User: The target is ATP synthase subunit delta from Clostridium sp.

Target sequence: MPMEALREAAELVHTEPKLMQALADPEIYIEEKYAVIDRLFPEQTRNFIKLLCRQSEIQELDGITEAYQQYLDAHRRVLKATIYYVTPPDEKQLAGIEAFLKRQYQAEQVELRQVQNRDLIGGFVLEAEGQEYDWSLRGRLNNLTNELSRR

Starting minibinder sequence: MESKSERKERINFIVQLLYLFNKLNDSGSDISSDEKLDIAQTLFKLYLNGKLDPKSLEKIIDKLA

Folding the sequences together gives this model.
């Protein structure tokens, strides 16, 4: 369920006090509440709204929506990263870089800033979370030299 | 009468349930919408009966990440 759909549901009950009153009323049959939910709420939210009504928690929807955003921010990482290049990466290279970053940092989304750096010999340098991934030719030569020195 | 602290804990548990079910959707599981609702109700009843707390649910959520 997208956060946008949940916010839409919360705004609906906030702007329609009679709707909240009906959904929170224990004297209204749950099947009637389900019919109203199926007619008025975004499809992706309907089962969650039904759960809240069934458990008498619908009056907490605004608080739940705000707390869920805070919870998502704590558990999801929108990873901000910068790629340095001589030649701009193509779409296939960008997709691979984003897939790598999502796996490496367990991020859900990546905001990738592209910066040209003509001082690179070739390839890419990727910077994220204070870490540098040097896939440039210079970086590959340095890694080989370091491996030989450690032996 | 529920304190402000107890209300906040209850809301946090509901938020954890919501996150858990979005994670189940993303994992490509074959759990139906009705089954998700039944699981959520069961977990919430365990919480209300003092048999499941937010810390324990968080550990379950972390194992699914």
């Amino acid at each position: 369920m997208p956060m946008e759909a949940l916010r839409e549901a919360a705004e609906l009950v906030h702007t329609e006090p009679k709707l909240m009153q009906a959904l929170a009323d224990p004297e209204i049959y749950i099947e009637e509440k389900y019919a109203v939910i199926d007619r008025l709420f975004p499809e992706q939210t309907r089962n969650f709204i039904k759960l809240l009504c069934r458990q008498s928690e619908i009056q907490e929807l605004d608080g739940i929506t705000e707390a869920y955003q805070q919870y998502l921010d704590a558990h999801r990482r929108v990873l901000k990263a910068t790629i340095y290049y001589v030649t701009p990466p193509d779409e296939k290279q960008l997709a691979g870089i984003e897939a790598f970053l999502k796996r490496q940092y367990q991020a859900e989304q990546v905001e990738l800033r592209q910066v040209q750096n003509r001082d690179l010999i070739g390839g890419f340098v990727l910077e994220a979370e204070g870490q540098e991934y040097d896939w440039s030719l210079r970086g590959r030569l340095n890694n080989l030299t370091n491996e030989l020195s450690r032996r | 009468m529920e304190s402000k602290s107890e209300r906040k804990e209850r809301i946090n548990f509901i938020v954890q349930l919501l996150y858990l079910f979005n994670k189940l959707n993303d994992s490509g599981s074959d759990i139906s919408s009705d089954e998700k609702l039944d699981i959520a109700q069961t977990l919430f009843k365990l919480y209300l009966n003092g048999k499941l707390d937010p810390k324990s649910l968080e550990k379950i959520i972390d194992k699914l990440a």

Model: All structures and effects on binding here come from a structure prediction model, so they are presumably sensible guesses, but none is measured.

User: What does E58M do to the starting binder, our first template?

Model: E58M is a predicted loss. On the binder's third helix, E58 lies against target Y71 and hydrogen bonds to both Y71 and H75. Methionine still touches Y71 but gives up those bonds, which may account for part of the cost. The template stays as it is.

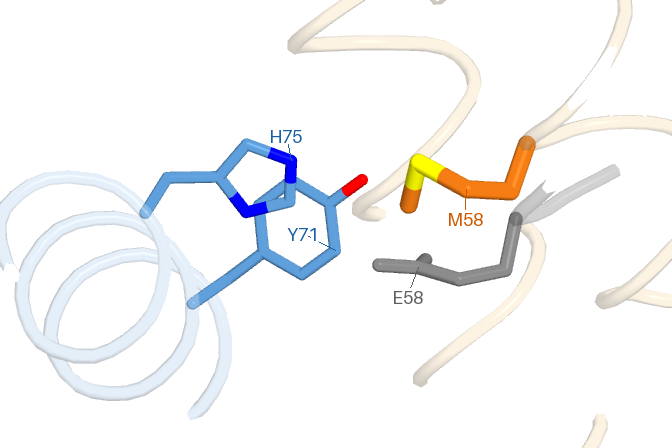
Binder E58M beside target Y71 and H75, with the old side chain in gray, the new one in orange and target residues in blue. The close-ups each come from a single predicted structure, whose polar contacts are dashed; the text goes by what most predictions agree on, which may be fewer bonds.

User: What about R7M together with E58D?

Model: This variant is a poorer predicted binder. On the binder's first helix, R7M removes a salt bridge to target E60. At position 58, aspartate keeps the charge but is shorter and hardly reaches target Y71 and H75. Either substitution could be responsible, and neither is kept.

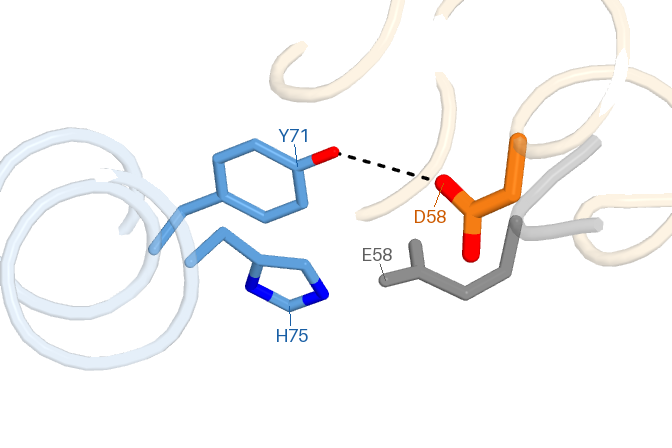
Binder E58D with target Y71 and H75.

User: How does I14V fare?

Model: I14V brings a predicted loss. Binder I14, on the first helix, rests against target F48, E57 and I64. Valine, a carbon smaller, keeps F48 and I64 but no longer reaches E57, suggesting that it underfills this largely hydrophobic site.

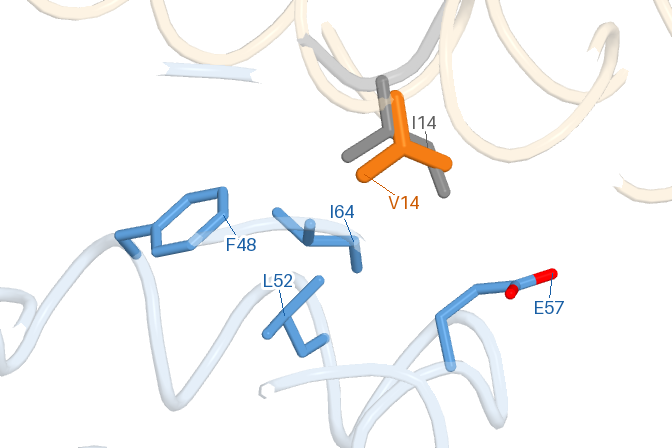
Binder I14V among target F48, L52, E57 and I64.

User: And I11F, a turn earlier on that helix?

Model: I11F makes a poorer predicted binder. The ring keeps isoleucine's contacts with target E60 and I64 and adds G63. However, binder V15 loses target I64, and binder Y19 loses target Y68 and L72. The extra bulk may shift how the helix sits, and new contacts from binder L17 and F21 apparently do not compensate.

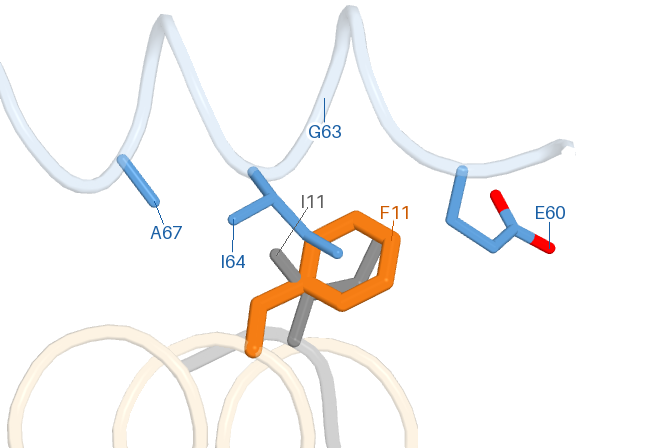
Binder I11F near target E60, G63, I64 and A67.

User: What happens with V15Y?

Model: V15Y is a large predicted loss. Binder V15 nestles among I64, A67, Y68 and Y71 on a target helix. Tyrosine keeps all but I64, while binder E58 loses its hydrogen bond to target Y71. The helices probably approach too closely here to accommodate a large ring comfortably.

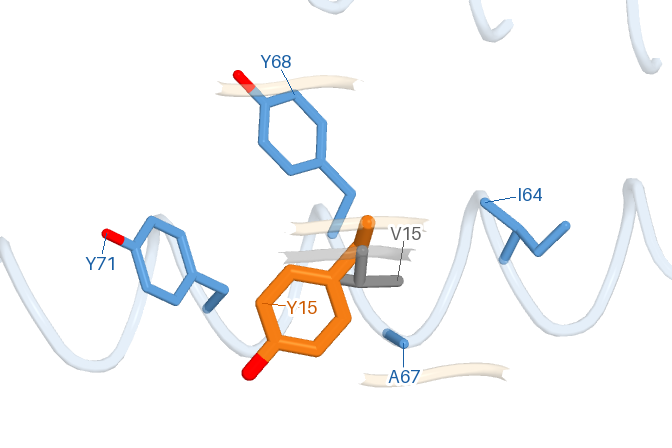
Binder V15Y with target I64, A67, Y68 and Y71.

User: Suppose Y19F and E58F come together?

Model: Predicted binding is about the same, so the template is unchanged. Binder F19 retains tyrosine's contacts with target Y68, Y71 and L72 but not H75, and binder F58 only grazes Y71, without the glutamate's hydrogen bonds. Meanwhile, binder F21 gains target F48 and L51, which may offset the losses. The bonds from position 58 thus seem dispensable in some settings.

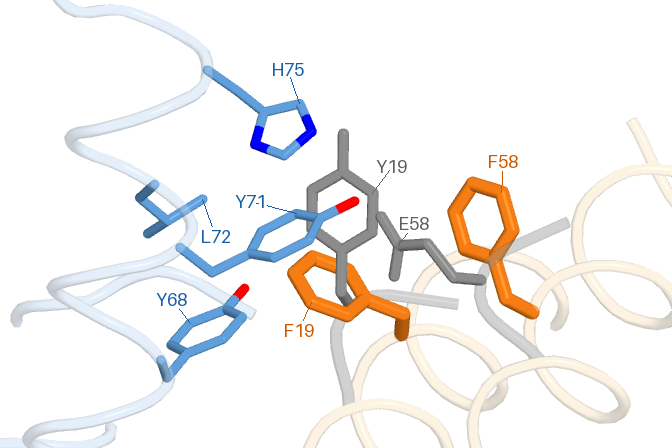
Binder Y19F and E58F with target Y68, Y71, L72 and H75.

User: What does V15F give?

Model: V15F gives a far poorer predicted binder. Valine sits against target I64, A67, Y68 and Y71, but with phenylalanine the binder cannot be placed reliably, so there are no new contacts to interpret. Together with V15Y, this suggests that aromatic rings are too big for the position.

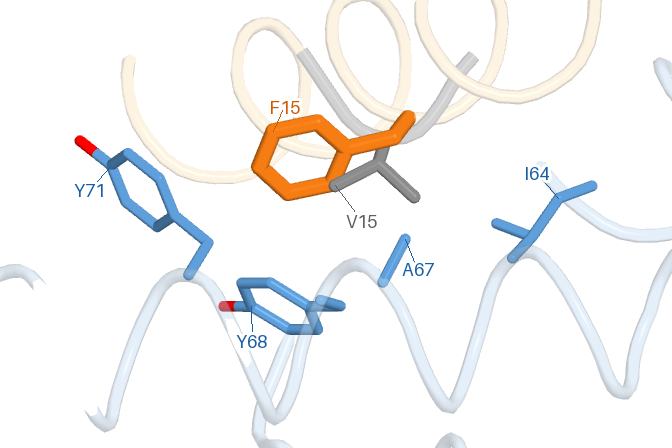
Binder V15F with target I64, A67, Y68 and Y71.

User: How about I11V?

Model: I11V leaves predicted binding essentially level and is not adopted. Valine touches target E60 and I64 just as isoleucine does. This position seems to accept a smaller branched side chain more readily than a ring.

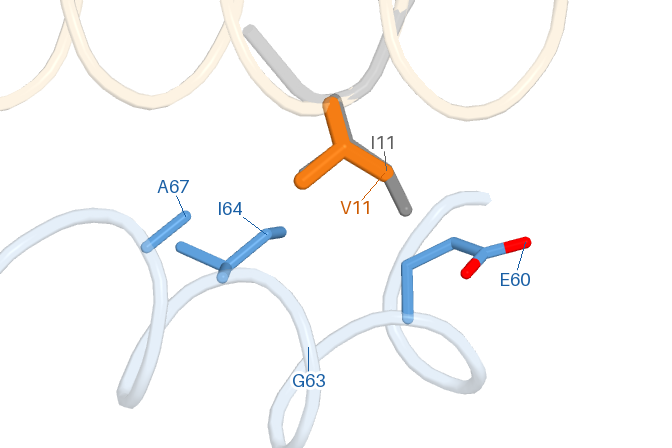
Binder I11V near target E60, G63, I64 and A67.

User: On the binder's second helix, what does F44Q do?

Model: F44Q causes a large predicted loss. The binder's phenylalanine lies across target Q55 and E57, whereas glutamine reaches only Q55. Even polar residues have nonpolar carbon stems, and a broad ring probably covers them better than a flexible amide side chain does.

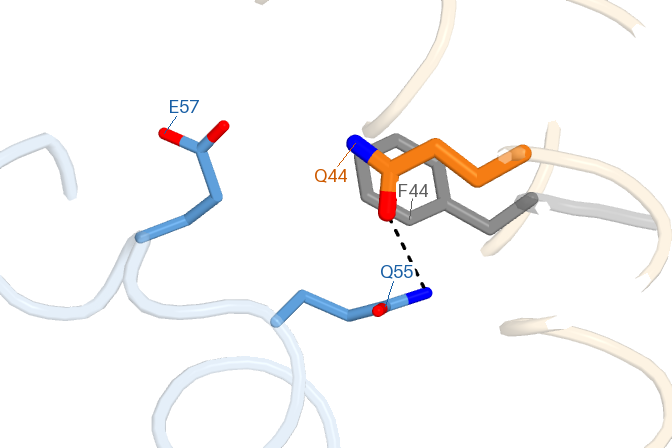
Binder F44Q beside target Q55 and E57.

User: And R10Y combined with L18M?

Model: The pair is a far poorer predicted binder. In the template, binder R10 forms salt bridges with target E57 and E60, and binder L18 touches target M1, F48 and Y68. The variant has no trustworthy bound arrangement. Removing a positive charge beside that acidic patch is a plausible cause, but the substitutions cannot be judged separately.

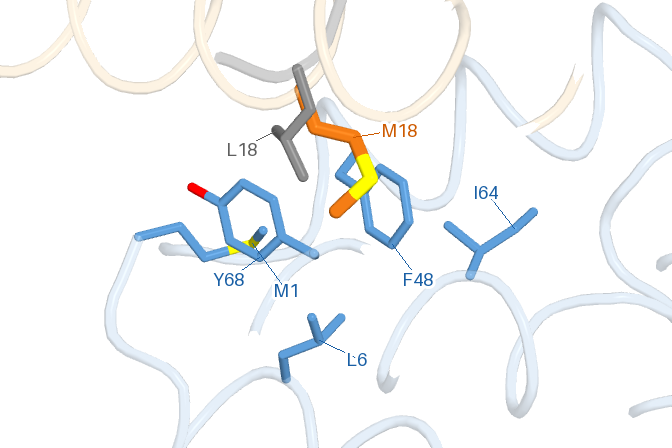
Binder L18M among target M1, L6, F48, I64 and Y68.

User: What about L18F alone?

Model: L18F is a predicted gain and becomes the template. Like leucine, the ring on the binder's first helix meets target F48 and Y68, but it trades M1 for P2 and L6. Binder F21 also picks up target F48, and binder Y19 gains a hydrogen bond to target E108. This hydrophobic pocket seems to have room that phenylalanine fills more completely.

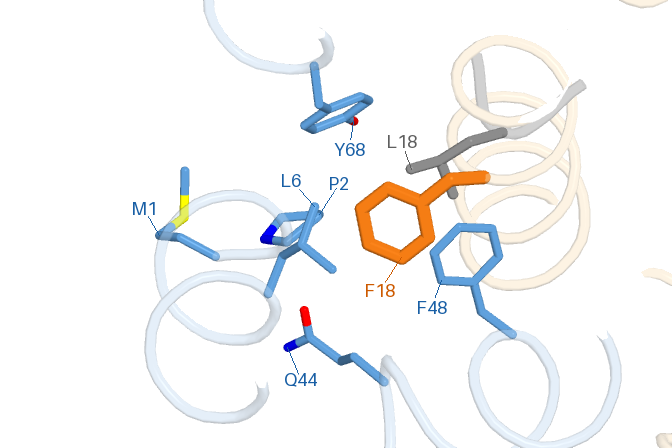
Binder L18F among target M1, P2, L6, Q44, F48 and Y68.

User: What is the effect of K45M on this template?

Model: K45M makes no real difference to predicted binding and is not kept. Lysine and methionine both merely brush target Q55 from the binder's second helix, so there is probably little to gain or lose.

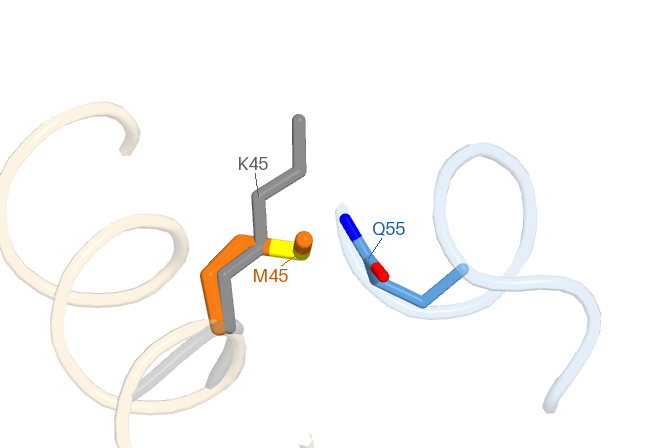
Binder K45M near target Q55.

User: How does Y19E turn out?

Model: With Y19E, the variant is a better predicted binder. In the template, binder Y19 touches target Y68, Y71, L72 and R76 and hydrogen bonds to E108. Glutamate keeps the Y71 contact and hydrogen bonds to Y68 instead. Binder L17 gains target L51, although binder Q16 and E58 lose Y71. A carboxylate is a good partner for a tyrosine hydroxyl, which may matter more here than broad coverage. The template now carries L18F and Y19E.

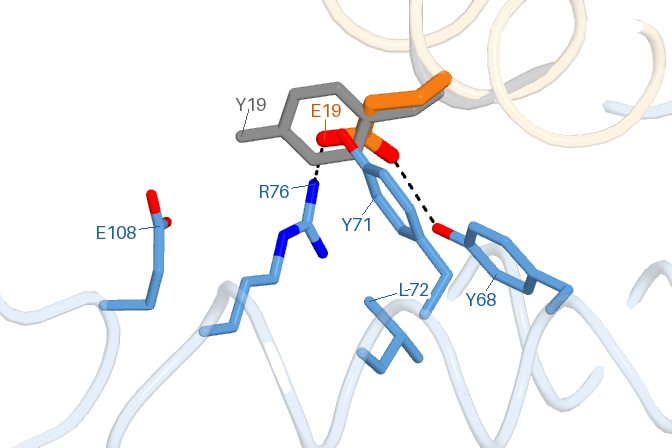
Binder Y19E with target Y68, Y71, L72, R76 and E108.

User: What if I14L is paired with Q41D?

Model: Together they yield a predicted gain, and both join the template. Binder L14 keeps target E57 and I64 while exchanging F48 for L52. On the binder's second helix, D41 stays against target L51 and R54, replaces glutamine's hydrogen bond to R54 with a salt bridge, and adds a hydrogen bond to Q55. Charge pairing, the leucine's fit or both could explain the gain, since neither substitution appears alone.

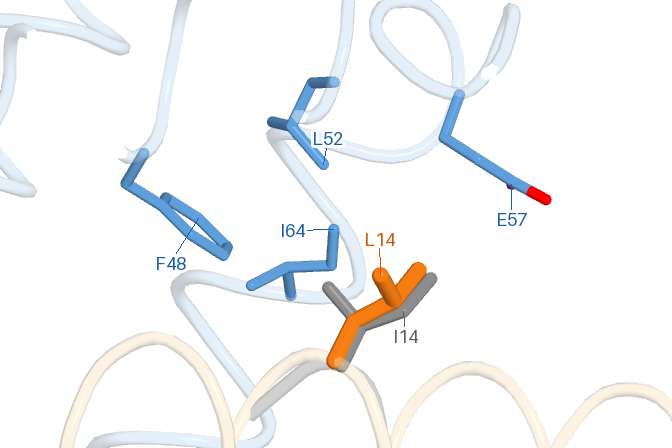
Binder I14L among target F48, L52, E57 and I64.

User: What comes of V15A?

Model: V15A is about neutral for predicted binding, so valine stays. Alanine keeps target A67 and Y68 but loses I64 and Y71. Nearby, binder I11 gains target E60 and G63, and binder Q16 regains Y71. Since alanine loses I64 without a clear cost, crowding is the likelier explanation for the earlier V15Y result.

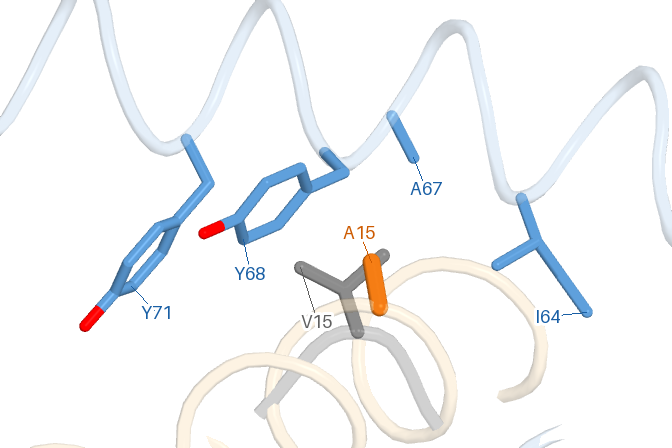
Binder V15A with target I64, A67, Y68 and Y71.

User: And S33D?

Model: Predicted binding holds steady with S33D, which is not carried forward. Binder S33, on the second helix, hydrogen bonds to target N47 through both backbone and side chain, while aspartate simply leans against it. Those bonds apparently add little, perhaps because water can replace them.

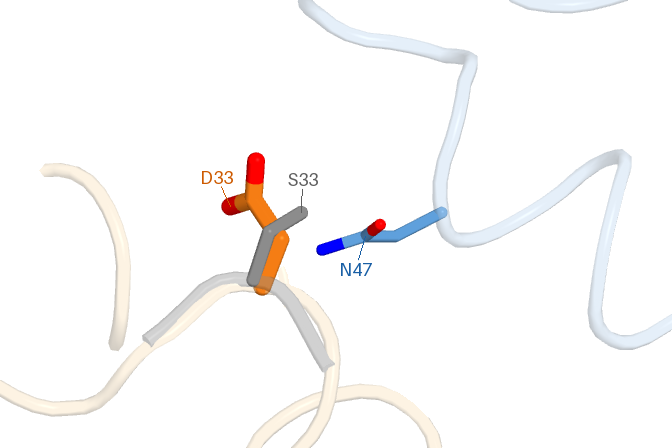
Binder S33D beside target N47.

User: How does F21M compare?

Model: F21M is a comparable predicted binder, and the template keeps phenylalanine. From the binder's first helix, either side chain reaches target N47, F48 and L51. A flexible hydrophobic chain seems to serve as well as a ring here.

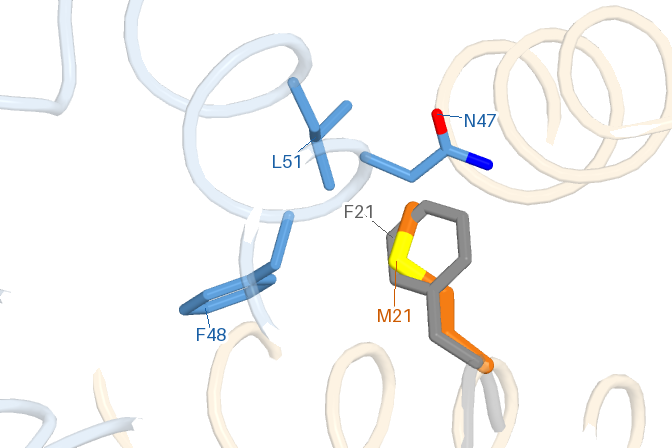
Binder F21M with target N47, F48 and L51.

User: What does K36I do?

Model: K36I results in a predicted loss and is dropped. Binder K36, on the second helix, only skims target N47, and isoleucine makes no consistent contact with the target, while binder A40 gains target L51. These contacts do not explain the loss.

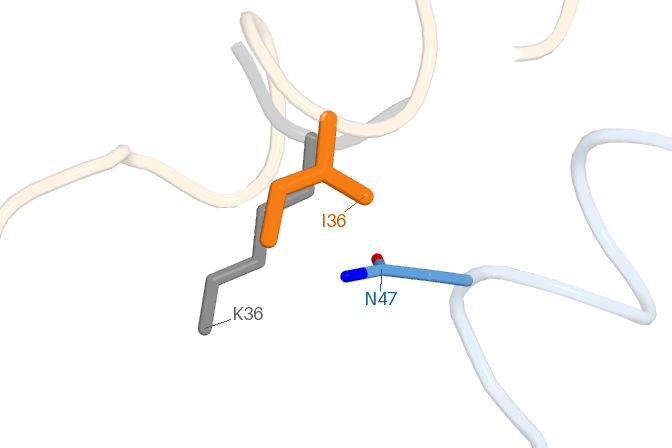
Binder K36I near target N47.

User: Which design is best overall?

Model: It is the template carrying I14L, L18F, Y19E and Q41D, a far better predicted binder than the starting design, with a confidently modelled interface.

Final sequence: MESKSERKERINFLVQLFELFNKLNDSGSDISSDEKLDIADTLFKLYLNGKLDPKSLEKIIDKLA

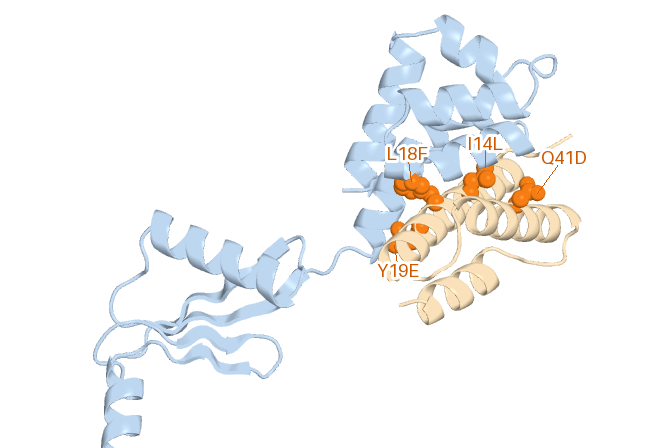
The whole final complex, with the target in pale blue, the binder in pale orange and the side chains that differ from the start as orange spheres.

User: What does this target want from a binder?

Model: The predictions favor a hydrophobic face on the binder's first helix, sized to each site. That means phenylalanine at 18 against target P2, L6, F48 and Y68, leucine or isoleucine at 14, and isoleucine or valine at 11 against target I64. Position 15 suits a small residue, valine or alanine, and 21 accepts phenylalanine or methionine.

Around that core, they favor binder E19 bonding to target Y68, and binder F44 covering target Q55 and E57. The best design also matches charges, with binder R7 and R10 facing the target's acidic E57 and E60 patch, and binder D38 and D41 facing target R54, though no variant isolates those salt bridges.

The predictions argue most strongly against aromatic rings at binder position 15, glutamine in place of F44, and R10Y combined with L18M. They also disfavor phenylalanine at 11, valine at 14, isoleucine at 36, methionine at 58, and R7M combined with E58D.